The target was a DUF2080 family transposase-associated protein.

Target sequence: MDIVVDVGNSEVTEKVVSKFGNGAHVFVSKENIGESVKIVFGKCKILKGKLVVDFLGSEIIERVVKGIGTGAHVIVPREYIGKEIKLVIGL

Starting minibinder sequence: SAFDEAEMRAFFNELRADPEYGFVGPNAPADAAEAMIELDLEDGRASPERIASGLEVLERRAREYVREAGVEDPEEVLAEARRRHDELRRRYLQ

The two are predicted to dock like this:
């Protein structure tokens, strides 16, 4: 079953999840601090400004971008360390 | 430009201050050093000189962590910092 997210003019980027302390994170541009992002784990693709997500094989979570040092990041579940995810920024 | 040790101290303290991050235990100083390298790479500030100078202070920062945080096993923290120094040099400096 597919879920369709309208990404319109949003920035969609791929990141590899890295270890962070006893958890995990991905870096995000610091101009996005305070903005909400959607993080998609698993099977998905972009078609005509929409993100098509295989619901049974994917997980979507929402995070607010937080500052860290001179940059910014979002916390991600540690089980995804080493895996690629998609970030949807600016919805 | 070269790494500023006060910058690493401030960054490590920021990481430790937020319980969400979980920078505690024997890996914490080395994990913080690696996090700083990754942040520098993301921001376009990384250089071999900056990475090397940051890693040169890792063991000193580990000794400070042992003293200041009251860690359960000081020798494990110091051993991990030594091991991770060499690993991080190989990974980022060749």
């Amino acid at each position: 079953m597919d879920i369709v997210v309208d990404v319109g003019n949003s920035e969609v980027t791929e990141k590899v999840v890295s270890k962070f302390g006893n958890g995990a994170h991905v870096f995000v541009s610091k101009e996005n601090i305070g903005e909400s992002v959607k993080i998609v784990f698993g099977k998905c693709k972009i078609l005509k400004g929409k993100l098509v997500v295989d619901f049974l094989g994917s997980e979507i979570i929402e995070r607010v971008v937080k500052g860290i040092g001179t940059g910014a990041h979002v916390i991600v579940p540690r089980e995804y360390i080493g895996k690629e995810i998609k970030l949807v920024i600016g919805l | 430009s070269a790494f500023d040790e006060a910058e690493m101290r401030a960054f490590f303290n920021e990481l430790r201050a937020d319980p969400e991050y979980g920078f505690v235990g024997p890996n914490a100083p080395a994990d913080a050093a690696e996090a700083m390298i990754e942040l520098d790479l993301e921001d376009g500030r990384a250089s071999p000189e900056r990475i090397a100078s940051g890693l040169e202070v890792l063991e000193r920062r580990a000794r400070e962590y042992v003293r200041e945080a009251g860690v359960e096993d000081p020798e494990e923290v110091l051993a991990e910092a030594r091991r991770r120094h060499d690993e991080l040099r190989r990974r980022y400096l060749q």

Every structure and outcome here was computed by a model rather than measured.

## Candidate 1

With A35F and D43G in the binder's second helix, the complex was predicted to form less readily than with the starting design, our initial template. A35 had rested against target F20, and D43 had hydrogen-bonded to target T70. No reliable pose emerged, so crowding by phenylalanine and loosening of the helix by glycine remained guesses.

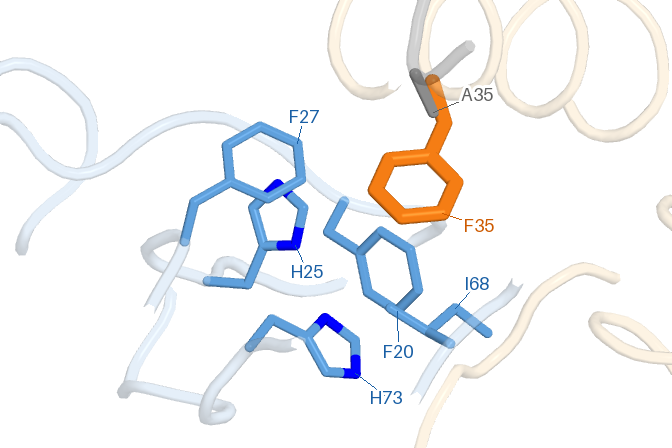
A35F is shown near target F20, H25 and F27, with the old side chain gray, the new one orange and target residues blue. Throughout, dashed lines are the polar contacts of just the one model drawn; the text follows the consensus of the predictions, so the two can differ.

## Candidate 2

The loop swap F23I made the binder far inferior to the template in predicted binding. F23 had lain against target F20 and G21, and the variant could not be placed with confidence. A branched isoleucine probably could not replace the flat aromatic ring.

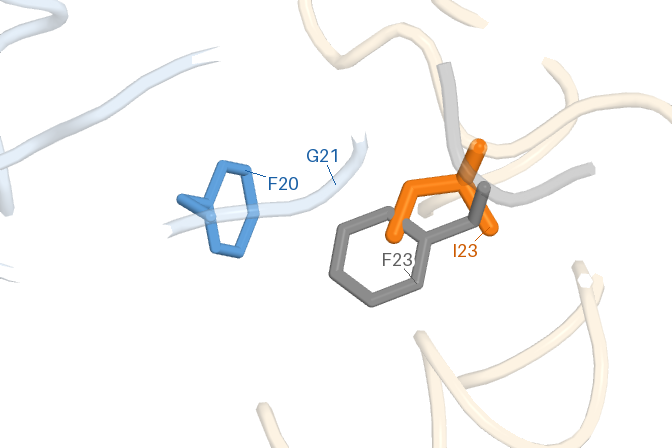
F23I is shown beside target F20 and G21.

## Candidate 3

The sequence containing F11Y in the first helix and F23Y in the loop was predicted to bind far more loosely. F11 had touched target I68 and G69, and F23 target F20 and G21. Burying a new hydroxyl may have been costly at either site, but there was no dependable pose to check.

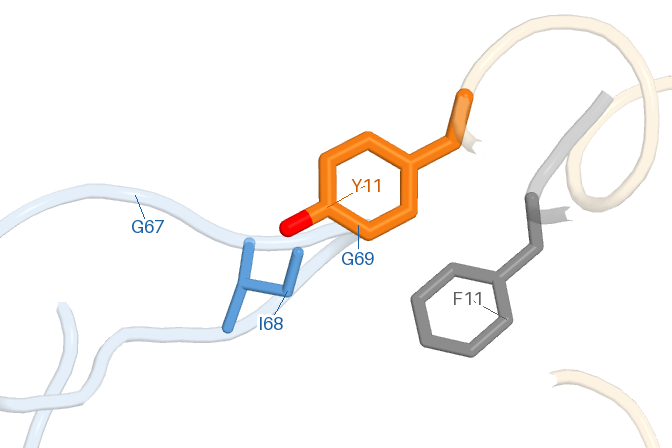
F11Y is overlaid on the template's pose near target G67, I68 and G69.

## Candidate 4

According to the prediction, D31E and E38R in the second helix made the binder better at holding the target. E31 preserved the salt bridge to target K19. R38 packed against target F27 as glutamate had, but also touched target S18 and hydrogen-bonded to S18 and H25. Binder D43 lost its bond to target T70. Arginine's reach and hydrogen-bond donors plausibly helped, though neither swap was tested alone. Both entered the template.

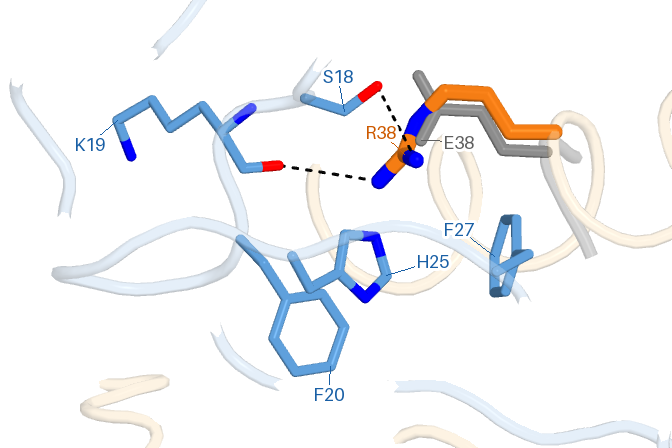
E38R is shown with target S18, H25 and F27.

## Candidate 5

Our model suggested that F11N in the first helix and G22N in the loop greatly hindered recognition of the target. F11 had covered target I68 and G69, while G22 had only grazed target G21 and N22. The new arrangement was uncertain; losing either hydrophobic surface or glycine's backbone freedom could have hurt.

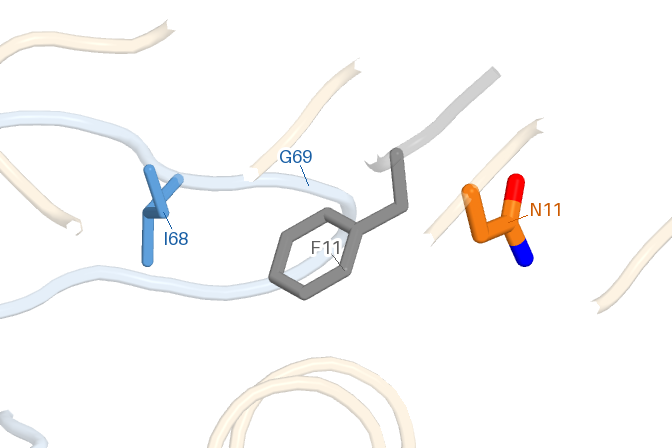
F11N is overlaid on the template's pose beside target I68 and G69.

## Candidate 6

For E14K in the first helix with Y21T in the loop, predicted affinity was far lower than the template's. E14 had touched target I68 and bonded to the G69 backbone. Y21 had nestled among target F20, I68, H73 and I75, hydrogen-bonding to H73 and, backbone to backbone, to N22. No convincing pose remained. Threonine seemed too small for that role, though the charge reversal might also have mattered.

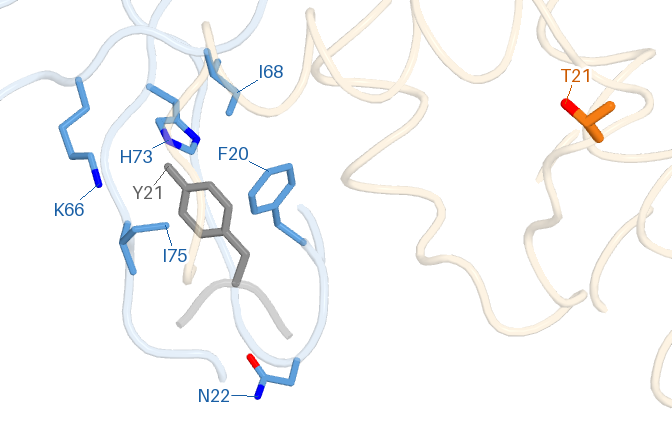
Y21T is overlaid on the template's pose among target F20, I68, H73 and I75.

## Candidate 7

When the binder took Y21K and A35I, its complex was expected to form far less readily. Lysine removed the loop's ring from beside target H73 and I75, while isoleucine added bulk to the second helix near target F20. Without a trustworthy structure, the two effects could not be judged.

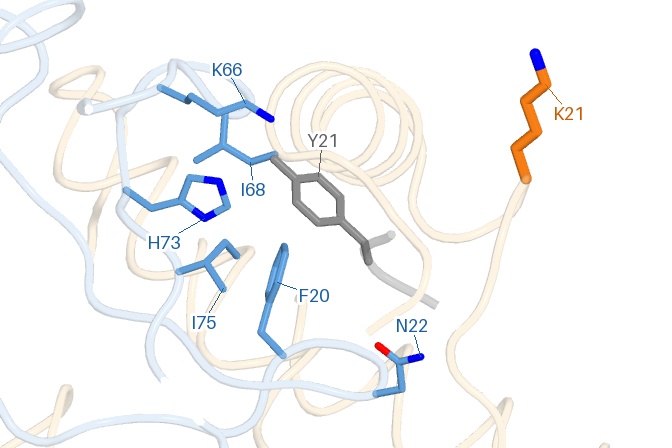
Y21K is overlaid on the template's pose near target F20, K66, H73 and I75.

## Candidate 8

In modelled binding, D43Q in the second helix made the binder superior to the template. D43 had been left without a steady partner, whereas Q43 packed against target T70 and hydrogen-bonded to both its side chain and its backbone. The longer, neutral amide apparently suited this target loop. Although binder R38 stopped packing against target S18, the swap was carried forward.

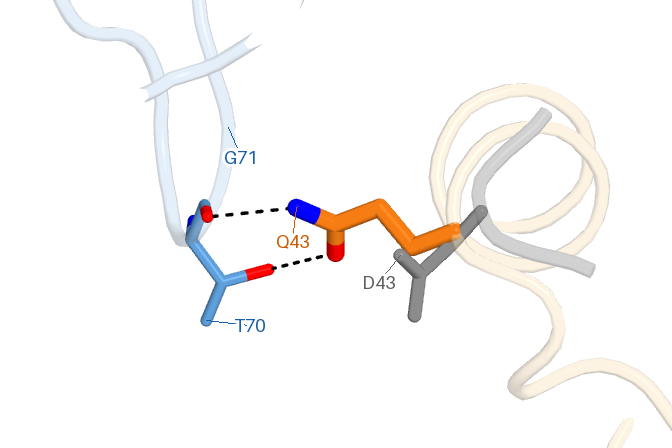
D43Q is shown beside target T70 and G71.

## Candidate 9

The sequence containing L15F in the first helix bound far more loosely in the prediction. Leucine had spanned target F20 and I68, but phenylalanine kept only I68. New contacts from binder G22 to target N22 and binder A35 to target F20 did not compensate. Shape seemed to matter here beyond hydrophobicity.

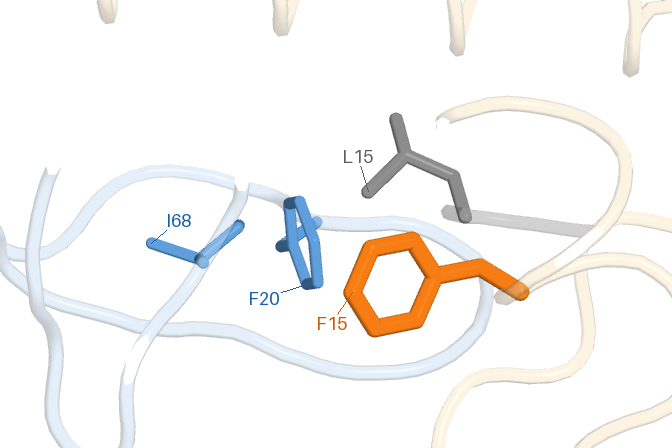
L15F is shown with target F20 and I68.

## Candidate 10

According to the prediction, N27D and A35T in the second helix improved the binder's hold. Position 27 had no stable target contact before or after. T35 packed against target F20, which alanine had only brushed. Binder E31 gained a bond to the target's G21 backbone, while Y21 lost contact with target I68. Threonine may have filled a small gap, but its contribution was not isolated. Both swaps joined the template.

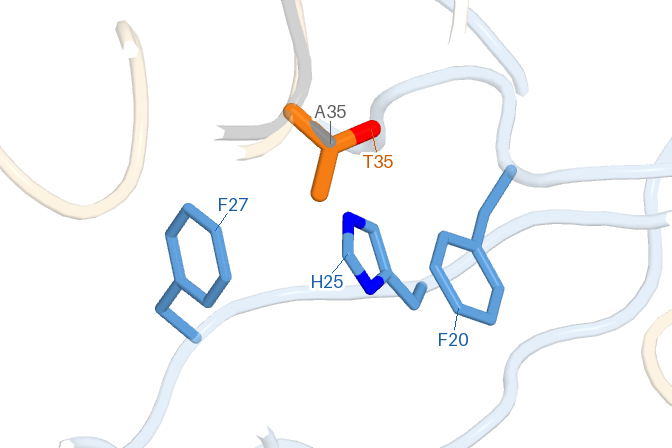
A35T is shown near target F20, H25 and F27.

## Candidate 11

Our model suggested that E14L and E31Q, in the first and second helices, strongly hindered recognition. L14 only skimmed target I68 and G69, losing glutamate's hydrogen bond. Q31 kept the bond to the target's G21 backbone and packed there, but gave up the K19 salt bridge and F20 contact. Either missing carboxylate could have explained the decline.

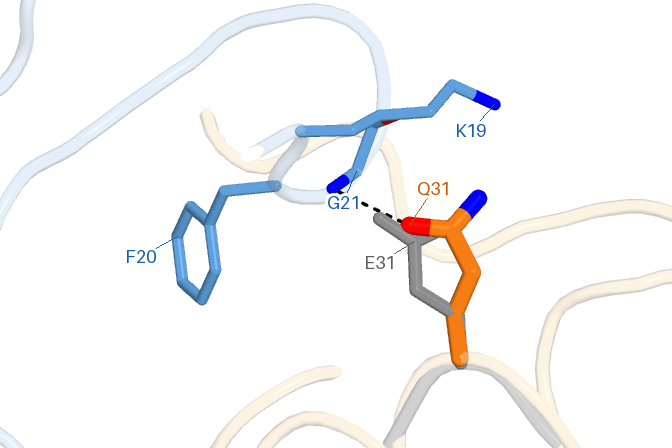
E31Q is shown with target K19, F20 and G21.

## Candidate 12

With T35K and L39F in the second helix, computed affinity fell far below the template's. T35 had leaned on target F20, and L39 on target F27. The model found no assured placement, perhaps because larger side chains crowded those rings.

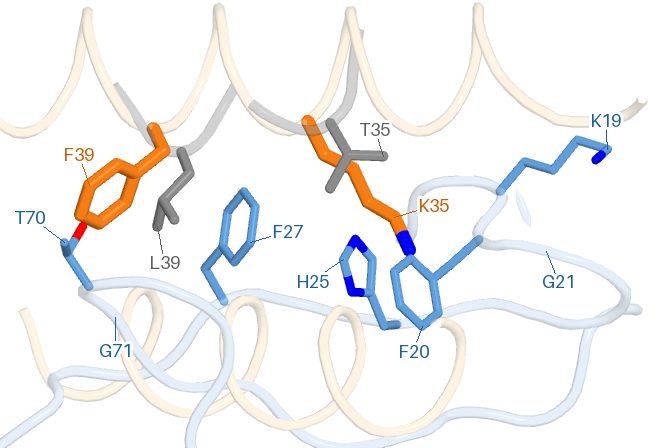
T35K and L39F are overlaid on the template's pose near target F20 and F27.

## Candidate 13

After L15A and Q43Y, the complex was predicted to form less readily. In the first helix, A15 scarcely reached target F20 and lost I68. In the second, Y43 left target T70 to bond with the V28 backbone and pack against K30 and G71. These contacts, and gains at binder G22, E31 and T35, apparently did not repay the losses.

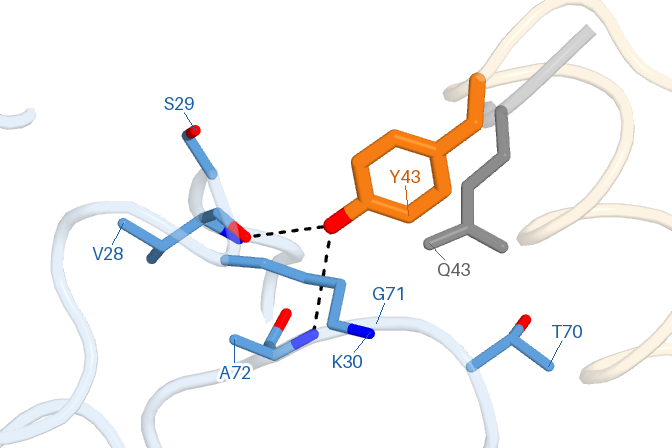
Q43Y is shown among target V28, K30, T70 and G71.

## Candidate 14

E31D and R38L in the second helix left the binder far inferior to the template in predicted binding. The shorter D31 retained the salt bridge to target K19 but lost F20 and G21. L38 still touched target F27 but could not hydrogen-bond to S18 or H25. Binder E14 also lost its packing against target I68. Both reach and polarity may have mattered.

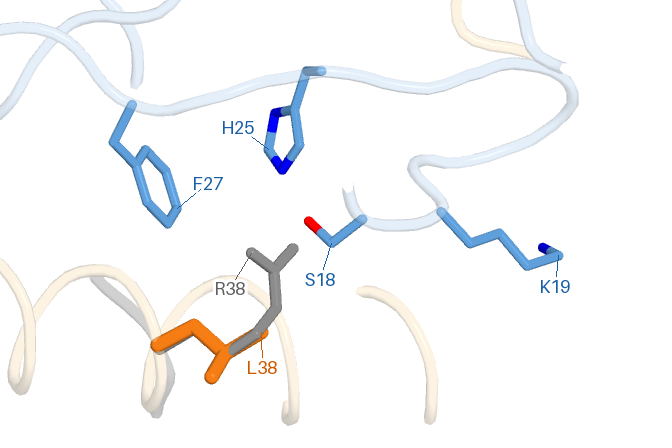
R38L is shown with target S18, H25 and F27.

## Candidate 15

The sequence containing L15D and Q43F was expected to bind far more loosely. Aspartate put a charge where leucine had met the target's hydrophobic F20 and I68, and phenylalanine lacked the amide that had bonded to target T70. Either was a plausible cause, though the pose was unresolved.

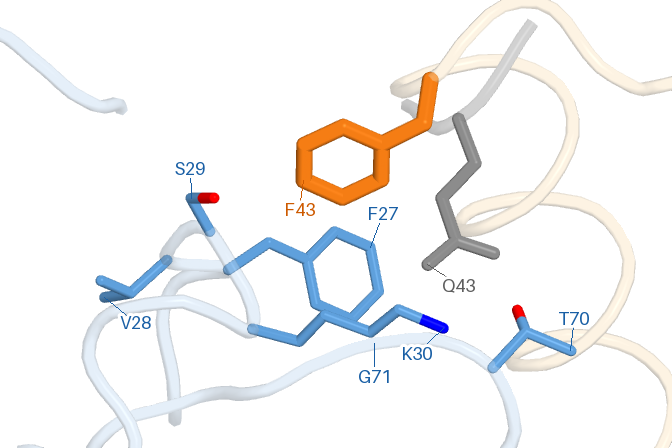
Q43F is shown near target F27, K30 and T70.

## Candidate 16

By the prediction, L15Y and the second-helix swap E42F made the binder much worse at holding the target. Y15 kept target F20 and I68 and added a bond to the G67 backbone. F42 kept target F27 and gained V28 and S29, but sacrificed the K15 salt bridge. Binder E14 lost its contacts with target I68 and G69, and Y21 its packing against target H73. The lost salt bridge or these disturbed contacts may have outweighed the gains.

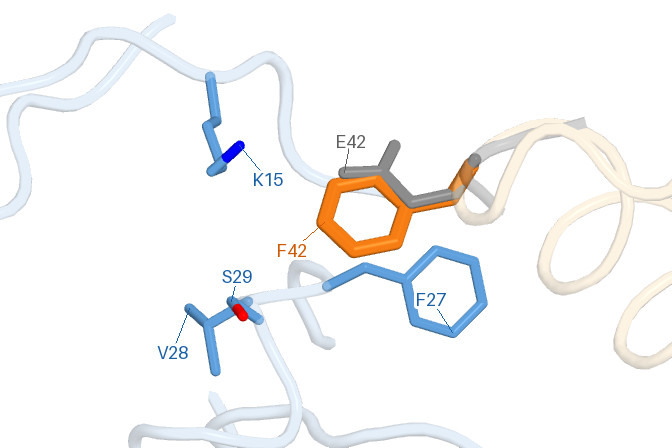
E42F is shown with target K15, F27, V28 and S29.

## Candidate 17

Our model suggested that F11V and L39M, in the first and second helices, severely hindered recognition. Valine offered less surface than the ring that had met target I68 and G69, and methionine was more flexible than the leucine against target F27. No reliable complex showed which mattered.

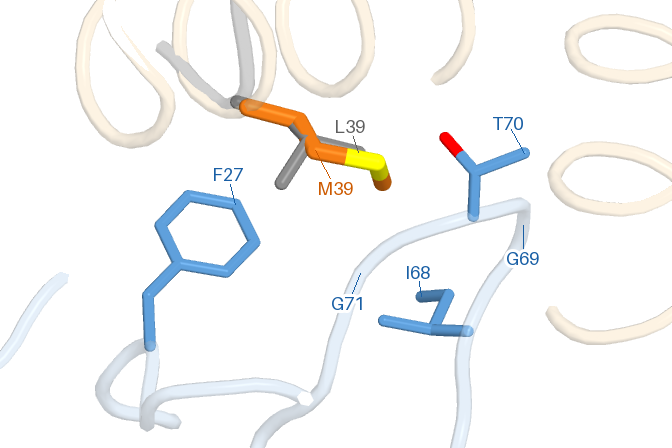
L39M is shown near target F27, I68 and T70.

## Candidate 18

For E7D in the first helix with D18G in the loop, predicted affinity was far lower. E7 had only grazed target T70, and D7 made no lasting contact. G18 lost aspartate's salt bridge to target K66, the binder shifted, and E14 slipped off target I68. The bridge may have anchored the loop, though the swaps were not tested separately.

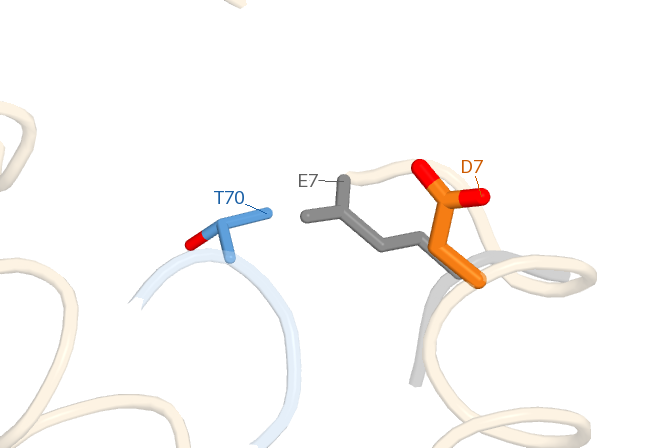
E7D is shown near target T70.

## Candidate 19

With F11W and L39H, the complex was predicted to form far less readily. Tryptophan enlarged the ring that had rested on target I68 and G69, while histidine brought polarity where leucine had met target F27. The placement was too uncertain to confirm either explanation.

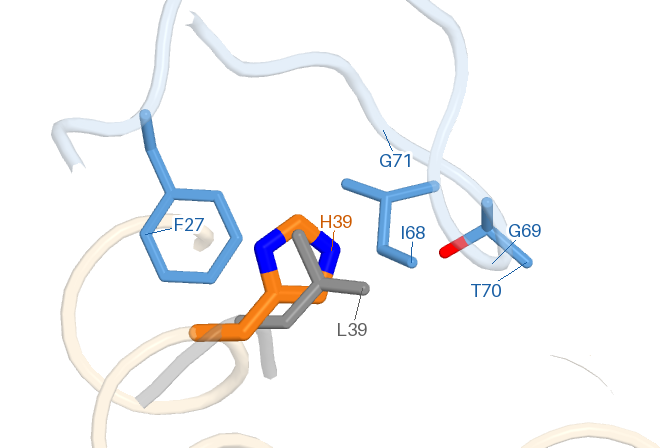
L39H is shown near target F27, I68 and T70.

## The final design and the target's preferences

Candidate 10 was the best overall. It carried N27D, D31E, A35T, E38R and D43Q, had a confidently modelled interface, and was predicted to bind far better than the start.

Final sequence: SAFDEAEMRAFFNELRADPEYGFVGPDAPAEAAETMIRLDLEQGRASPERIASGLEVLERRAREYVREAGVEDPEEVLAEARRRHDELRRRYLQ

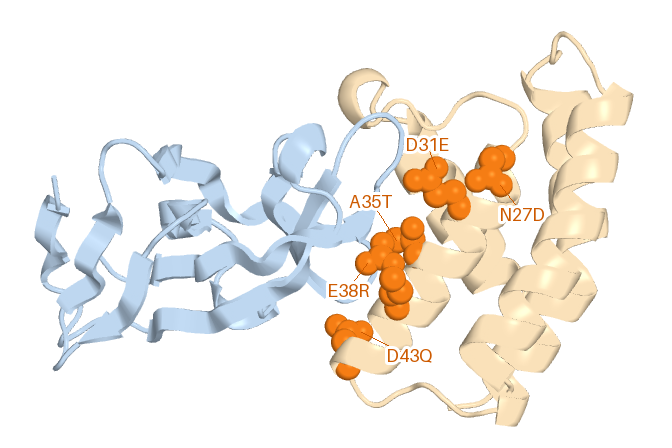
The final complex is shown with the target pale blue, the binder pale orange and side chains that differ from the start as orange spheres.

The predictions favored a closely fitted hydrophobic center: binder F11 and L15 against target I68, binder L15, Y21 and F23 around target F20, a compact T35 beside that ring, and binder L39 against target F27.

Around it, they favored acidic side chains at binder positions 18, 31 and 42, facing target K66, K19 and K15, respectively. Long polar side chains supplied hydrogen bonds, from E14 to the target's G69 backbone, R38 to target S18 and H25, and Q43 and R45 to target T70.

Single swaps gave the clearest lessons: glutamine over aspartate at 43, leucine over phenylalanine at 15, and phenylalanine over isoleucine at 23. More tentatively, paired swaps argued against putting bulk or charge into the center, shrinking its aromatic residues, or trading the surrounding salt bridges and hydrogen bonds for hydrophobic contact.